Student: The target is an anti-sigma factor antagonist from Streptomyces.

Target sequence: MPDGLEATVTHGAAQDAFVVRVGGDIDYETSSQLEEALDLAQRVGSARTVVDLSGTAFADSSILHVLLEAQRAHRASGTLMVVCGPFSDIVRRLFDVTGTEGFFVLADSVQEALELPDTASER

Starting minibinder: SEERGEKLRAPLGLDAKEKDPEKLKRHVRQKVAIFRKVLGEEDTRPMLENILAEAKEEDAALAAIIEEILAQ

Predicted starting complex, target first:
């Protein structure tokens, strides 16, 4: 796995999920790798995609662009995407400053993200 | 107030210490162009308005640039 990003498919009692864990500092290379992983999530066809940002110490608008595009794609295909924490202060600030948290289904942990109903994206 | 401005620019991927207004303007316009490509104009506008609200209190240079972009 490249530094700063880990992608796994989990097979739990609740559902299959494609889990992408992003760690360390987010930069152009990590954002590109995340974009590729989220494209793969769509091709694999898991019941949901979980983007785990709990290991992220620093992030900026580069990751936001990737997440927003992926959210649009998942919504178009009818697949739930959940972005989960616990979020660092920097990630929370990114969402607050841009006013974009309403575009995402958010959870406080991977476990919570895996337990959300499939209809969470259809508010 | 200067510390608050740095906390606004860093999450946006902007140089917190940039003092050249033309360089800052160029970088902000580049970021906005990317958001417009991803979100479209309709969704980019409220995002810029939210950033502007923060910038008016914390980063006058950034606020001026965003006001200019929104006026166009």
């Amino acid at each position: 796995m490249p530094d700063g990003l880990e992608a796994t498919v989990t097979h739990g009692a609740a559902q299959d999920a494609f889990v992408v864990r992003v760690g360390g500092d987010i930069d152009y290379e990590t954002s590109s790798q995340l974009e590729e992983a989220l494209d793969l999530a769509q091709r694999v066809g898991s019941a949901r995609t979980v983007v785990d940002l709990s290991g992220t110490a620093f992030a900026d608008s580069s990751i936001l662009h990737v997440l927003l595009e992926a959210q649009r794609a998942h919504r178009a295909s009818g697949t739930l995407m959940v972005v989960c924490g616990p979020f660092s202060d920097i990630v929370r600030r990114l969402f607050d400053v841009t006013g974009t948290e309403g575009f995402f289904v958010l959870a406080d942990s991977v476990q919570e993200a895996l337990e959300l109903p499939d209809t969470a994206s259809e508010r | 107030s200067e510390e608050r401005g740095e906390k606004l620019r860093a999450p946006l991927g902007l140089d917190a210490k940039e003092k050249d207004p033309e360089k800052l303007k160029r970088h902000v316009r580049q970021k906005v162009a990317i958001f417009r490509k991803v979100l479209g104009e309709e969704d980019t506008r409220p995002m810029l308005e939210n950033i502007l609200a923060e910038a008016k209190e914390e980063d006058a240079a950034l606020a001026a640039i965003i006001e200019e972009i929104l006026a166009q």

All structures and outcomes here come from comparing computed models of the interface, not from measurements.

If M47L goes into the binder, is the complex predicted to be more or less stable?

Tutor: Less stable, so the starting design remains our baseline. M47, in the binder's third helix, rests against the target's T98 and T100. With leucine, the binder has no reliable placement on the target. Both side chains are hydrophobic, but leucine is shorter and branched, so it may fit this spot less well than flexible methionine.

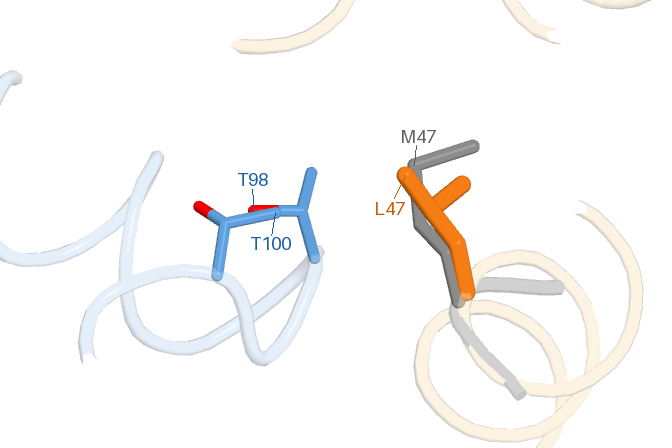
M47L beside target T98 and T100, with the old side chain in gray, the new one in orange and target residues in blue. Only one of the repeated predictions is pictured each time, with dashes for its possible hydrogen bonds; only those that persist from model to model count as bonds in the text.

Student: Which direction does predicted binding move with V38Y/I51L?

Tutor: Downward, and neither swap is kept. Binder V38, in the second helix, touches target H65 and E69 and makes a backbone hydrogen bond to R72. Binder I51, in the third, lies against target V97 and T98, its backbone hydrogen bonded to that of V97. The variant's position is uncertain. Tyrosine may be too bulky, or leucine may branch in an awkward place, but the effects cannot be separated.

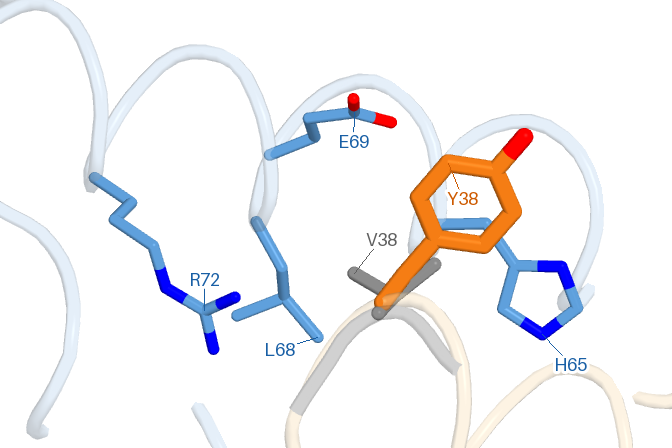
V38Y near target H65, L68, E69 and R72, with the variant laid onto the earlier design's pose.

Student: I'm curious whether L8I/N50D is expected to hold the target more firmly than the baseline does.

Tutor: No, less firmly, so the baseline stands. L8, in the binder's first helix, contacts target V97. Binder N50, in the third, touches target T98 and hydrogen bonds to the backbone of D96 and V97. Aspartate lacks asparagine's hydrogen bond donor and brings a negative charge toward D96. That could hurt, but the variant has no dependable docking, and L8I may also contribute.

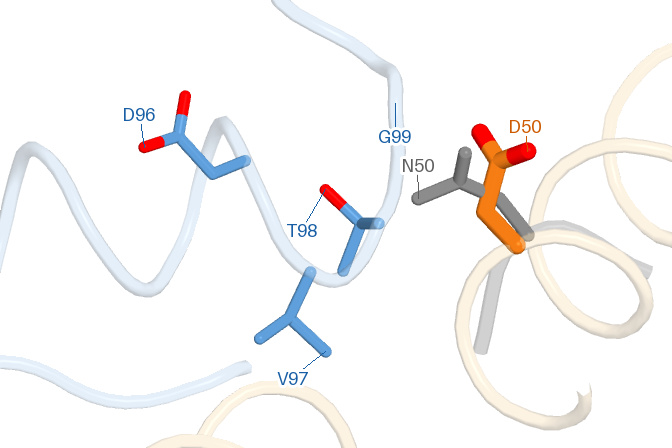
N50D superimposed on the earlier design's pose, with target D96, V97, T98 and G99.

Student: Would M47F make the modelled complex more or less stable?

Tutor: Less stable, so methionine stays. Where the baseline fits M47 against target T98 and T100, this variant settles into no clear arrangement. A rigid aromatic ring falls short of methionine, as leucine does, which suggests that shape matters here as well as hydrophobicity.

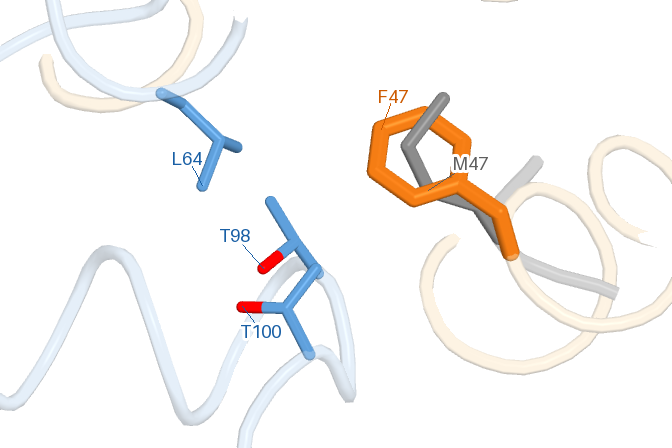
M47F with target L64, T98 and T100.

Student: Which way does K7E/E54V move computed binding?

Tutor: Upward, and both swaps enter the baseline. Binder K7, in the first helix, only grazes target R93, and E7 has no lasting contact. Binder E54, in the third helix, forms a salt bridge with R93, whereas V54 merely brushes it. Binder P11 also loses its packing against R93.

These contacts don't explain the gain. Replacing lysine may ease repulsion near the arginine, or valine may suit the nearby nonpolar surface, but neither swap can take the credit alone.

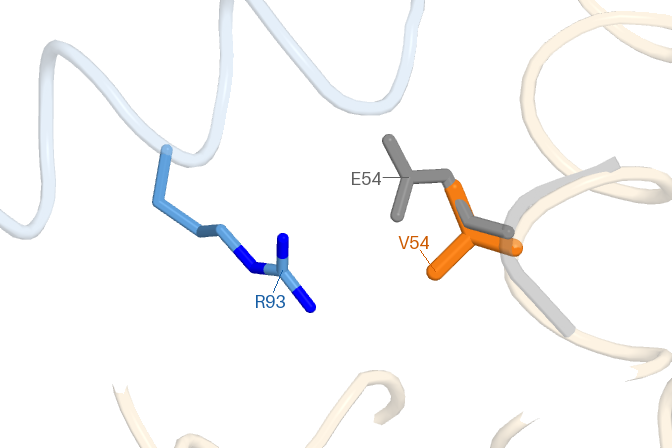
E54V next to target R93.

Student: Does V38T leave the target more firmly bound in the prediction?

Tutor: No, about as firmly, and valine is retained. In this baseline, binder V38 sits against target L68 and E69, with a backbone hydrogen bond to R72. Threonine keeps only the E69 contact. Its similar size and branching may be enough, even with a hydroxyl replacing a methyl group.

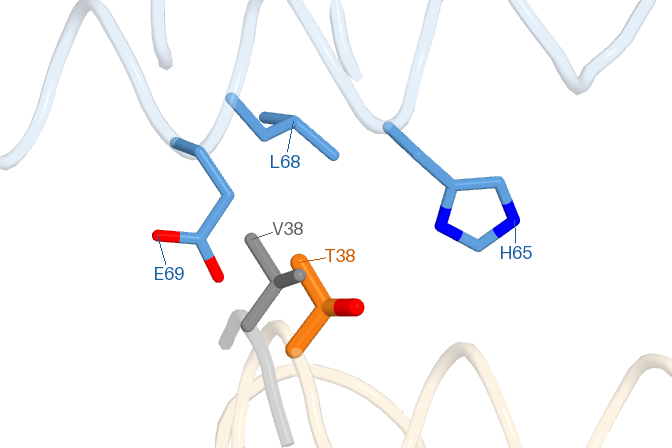
V38T alongside target H65, L68 and E69.

Student: With M47N in the binder, should we expect a more or less stable complex?

Tutor: A far less stable one is predicted, and the swap is dropped. No trustworthy placement emerges to compare with methionine's packing on target T98 and T100. Asparagine is short and polar, so it probably lacks both the reach and the nonpolar surface to cover those threonines.

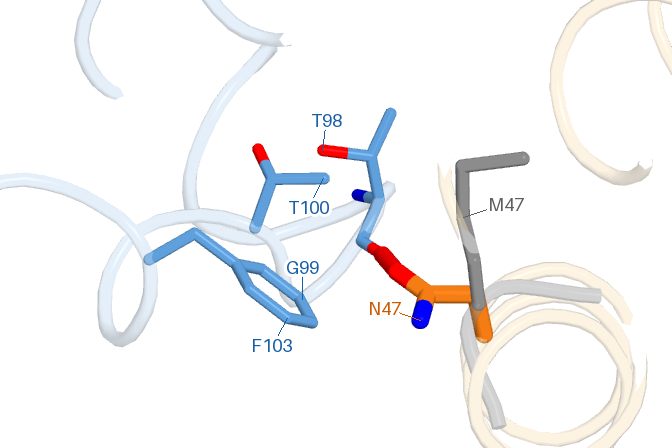
M47N among target T98, G99, T100 and F103.

Student: Where does predicted binding go with L12V?

Tutor: Sharply downward, so leucine stays. L12, in the binder's first helix, makes a backbone hydrogen bond to target S61, while the valine variant cannot be placed with confidence. A backbone bond alone doesn't explain such sensitivity to the side chain. Valine is shorter and less comfortable in a helix, so it may disturb how this segment is presented.

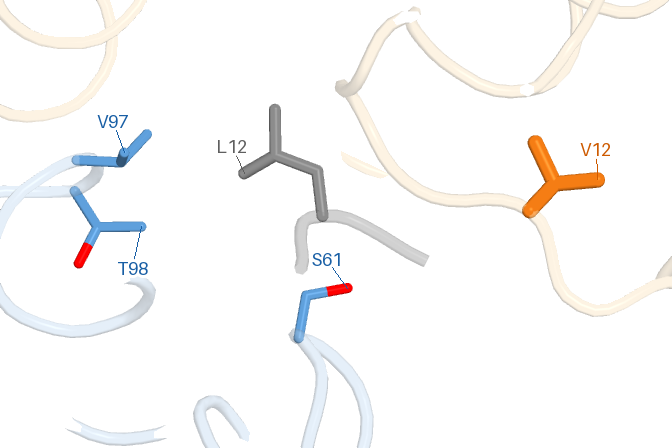
L12V overlaid on the earlier design's pose, with target S61, V97 and T98.

Student: I wonder whether V38S gives a firmer modelled grip than the baseline.

Tutor: No, much the same grip, so the baseline is unchanged. Binder V38 meets target L68 and E69, and its backbone bonds to R72. Serine keeps the L68 contact, loses the other two and adds a hydrogen bond to target H65. That new bond may make up for what the smaller side chain gives away.

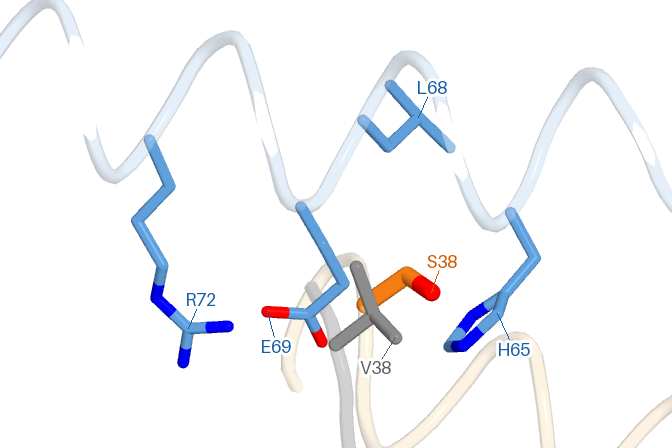
V38S with target H65, L68, E69 and R72.

Student: If L8A/G13R goes in, is the computed complex more or less stable?

Tutor: Much less stable, and both swaps are left behind. Binder L8 leans on target V97, and G13, in a binder loop, just reaches target D60 and S61. How the variant sits is unresolved. Alanine removes most of a hydrophobic side chain, while arginine adds bulk where the loop may need glycine's flexibility. Either or both could be responsible.

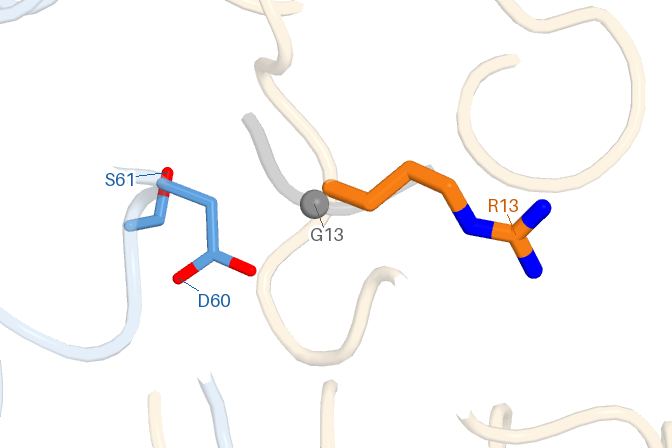
G13R near target D60 and S61.

Student: Which direction does predicted binding take with I34A?

Tutor: Upward, and the swap joins the baseline. I34, in the binder's second helix, presses its side chain against target H65. With alanine, that contact gives way to a backbone hydrogen bond to H65, and binder V38 gains packing against the same histidine. A smaller side chain may let the helix and the ring settle together more comfortably.

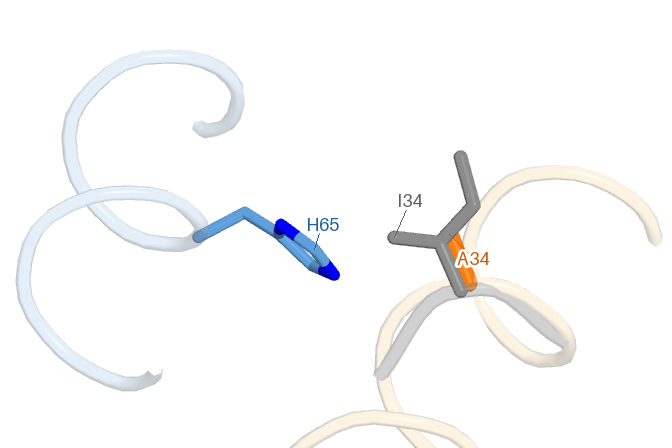
I34A facing target H65.

Student: Is the target expected to be held more firmly with P11L?

Tutor: Yes, far more firmly, and this variant becomes the baseline. P11, in the binder's first helix, touches target L94 and shares a hydrogen bond with S61, backbone to backbone. Leucine preserves both and also reaches target R93 and V97, although binder V38 loses its contact with target H65. The gain probably comes from covering more of a largely nonpolar patch. Replacing proline may also make the helix more regular.

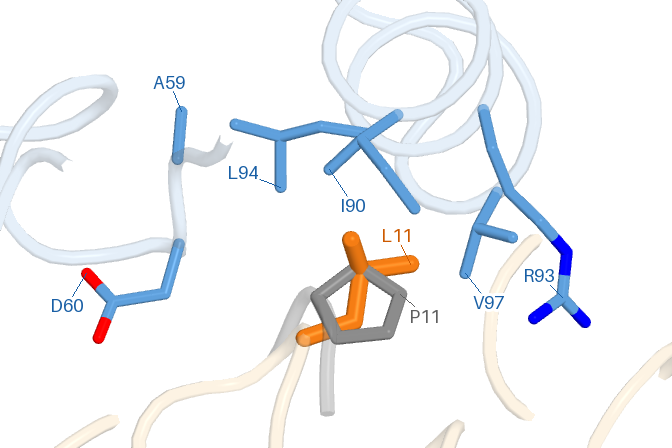
P11L amid target A59, D60, I90, R93, L94 and V97.

Student: Would F35L/M47Q give a more or less stable complex in the model?

Tutor: Far less stable, so neither swap is carried forward. F35, in the binder's second helix, spans target S61, L64, H65 and L68, whereas leucine only skims L68. At binder position 47, glutamine keeps methionine's contact with target T100 but trades T98 for G99, hydrogen bonding to its backbone. Binder A34 also loses its bond to target H65. Losing the broad aromatic surface looks costly, but a polar residue at 47 may hurt too, and this trial can't divide the blame.

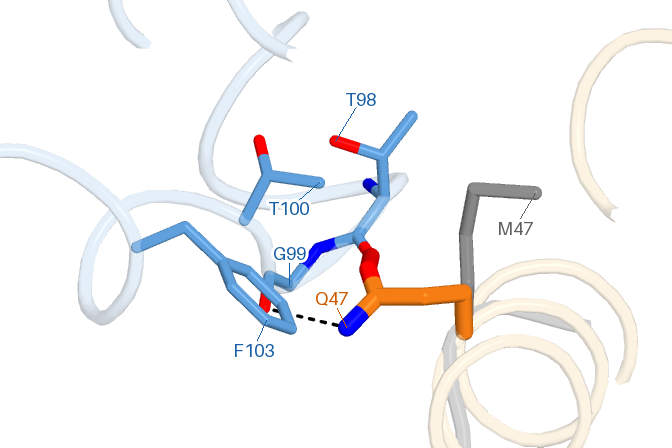
M47Q with target T98, G99, T100 and F103.

Student: Which way does computed binding move with M47A?

Tutor: Downward, and methionine is kept. Binder M47 nestles against target T98 and T100, while alanine hardly reaches V97 and T98. Elsewhere, binder V38 regains contact with target H65, and binder R4 comes close to target R93, bringing two positive charges together. The lost packing is the simplest explanation, with that repulsion perhaps adding to it.

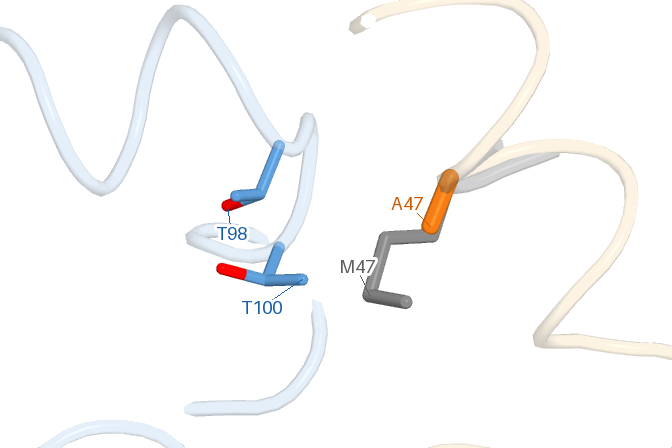
M47A next to target T98 and T100.

Student: I'm curious whether V38A tightens the predicted hold on the target.

Tutor: No, it loosens it, so valine remains. Binder V38 now lies against target L68 and E69. Alanine keeps E69 and adds a backbone hydrogen bond to target R72, but loses L68. Threonine also loses L68 without a penalty, so that alone is not the answer. Alanine may suffer because it offers neither valine's bulk nor the hydroxyl of serine and threonine, though those two are compared with an earlier baseline.

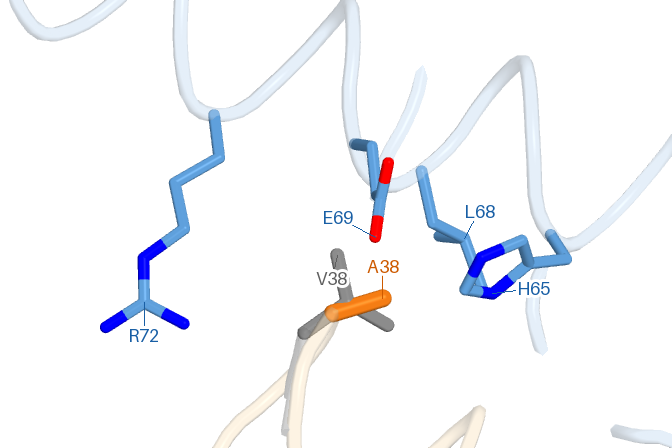
V38A beside target H65, L68, E69 and R72.

Student: With A10I, is the modelled complex more or less stable?

Tutor: About equally stable, and the swap is not adopted. A10, in the binder's first helix, has only glancing contact with target F58 and D60. Isoleucine rests against F58, a reasonable pairing of nonpolar groups. The contact may be too peripheral to add much.

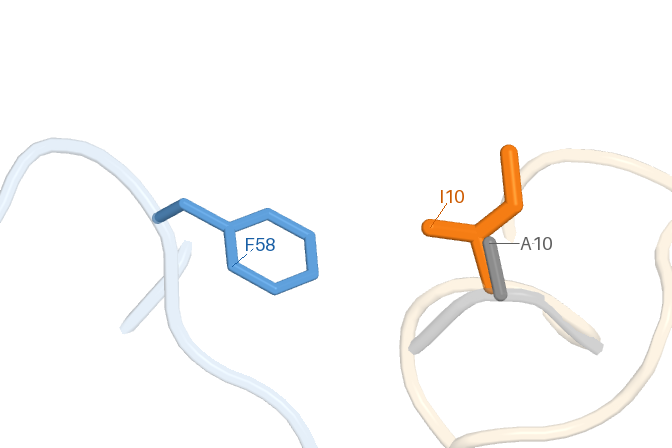
A10I alongside target F58.

Student: Which direction does predicted binding move with A53E?

Tutor: Nowhere; it stays about flat, and the baseline keeps alanine. Position 53 is in the binder's third helix, and neither residue makes a persistent contact with the target. The side chain probably faces solvent, where a charge is easily accommodated.

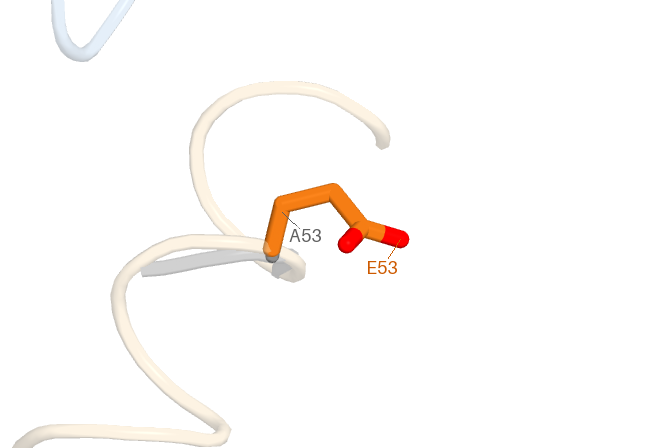
A53E, with no target residue close enough to be drawn.

Student: Which design comes out best overall?

Tutor: The one carrying K7E/P11L/I34A/E54V. It is predicted to bind far better than the start, and its interface is modelled with confidence.

Final sequence: SEERGEELRALLGLDAKEKDPEKLKRHVRQKVAAFRKVLGEEDTRPMLENILAVAKEEDAALAAIIEEILAQ

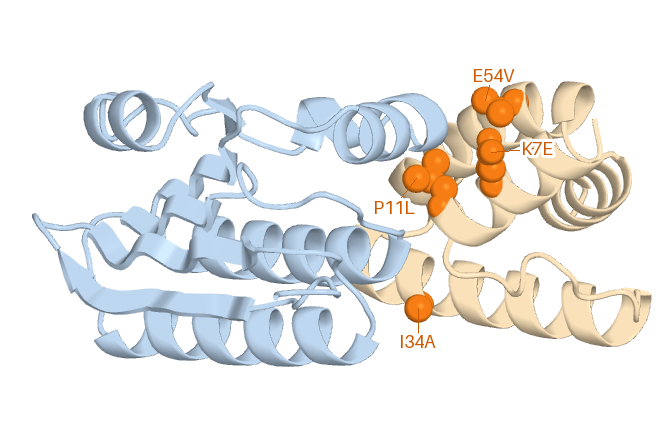
The whole final complex, with the target in pale blue, the binder in pale orange and the side chains that differ from the start as orange spheres.

Student: So what does this target want from a binder?

Tutor: The predictions favor well-fitted hydrophobic side chains over two neighboring patches. On one, binder L8, L11, I51 and V54 gather around target V97, with L11 extending to R93 and L94, while binder M47 covers target T98 and T100. On the other, binder F35, V38 and L39 surround target L68, with the phenylalanine also spanning S61, L64 and H65. Hydrogen bonds from the binder's backbone to target S61, H65, R72 and V97, and a salt bridge from binder E58 to target R93, support that packing.

Along the binder, the models prefer leucine to proline at 11, alanine to isoleucine at 34, and long, flexible methionine at 47. Position 38 accepts valine or a small side chain with a hydroxyl. Glutamate at 7 and valine at 54 are favored as a pair, while the swaps at 10 and 53 make little difference.

They disfavor valine at 12, alanine at 38, and a branched, aromatic, short polar or tiny residue at 47. Swaps at binder L8, G13, F35, N50 and I51, and tyrosine at 38, appear only in losing pairs, so the predictions lean against them without showing what each costs alone.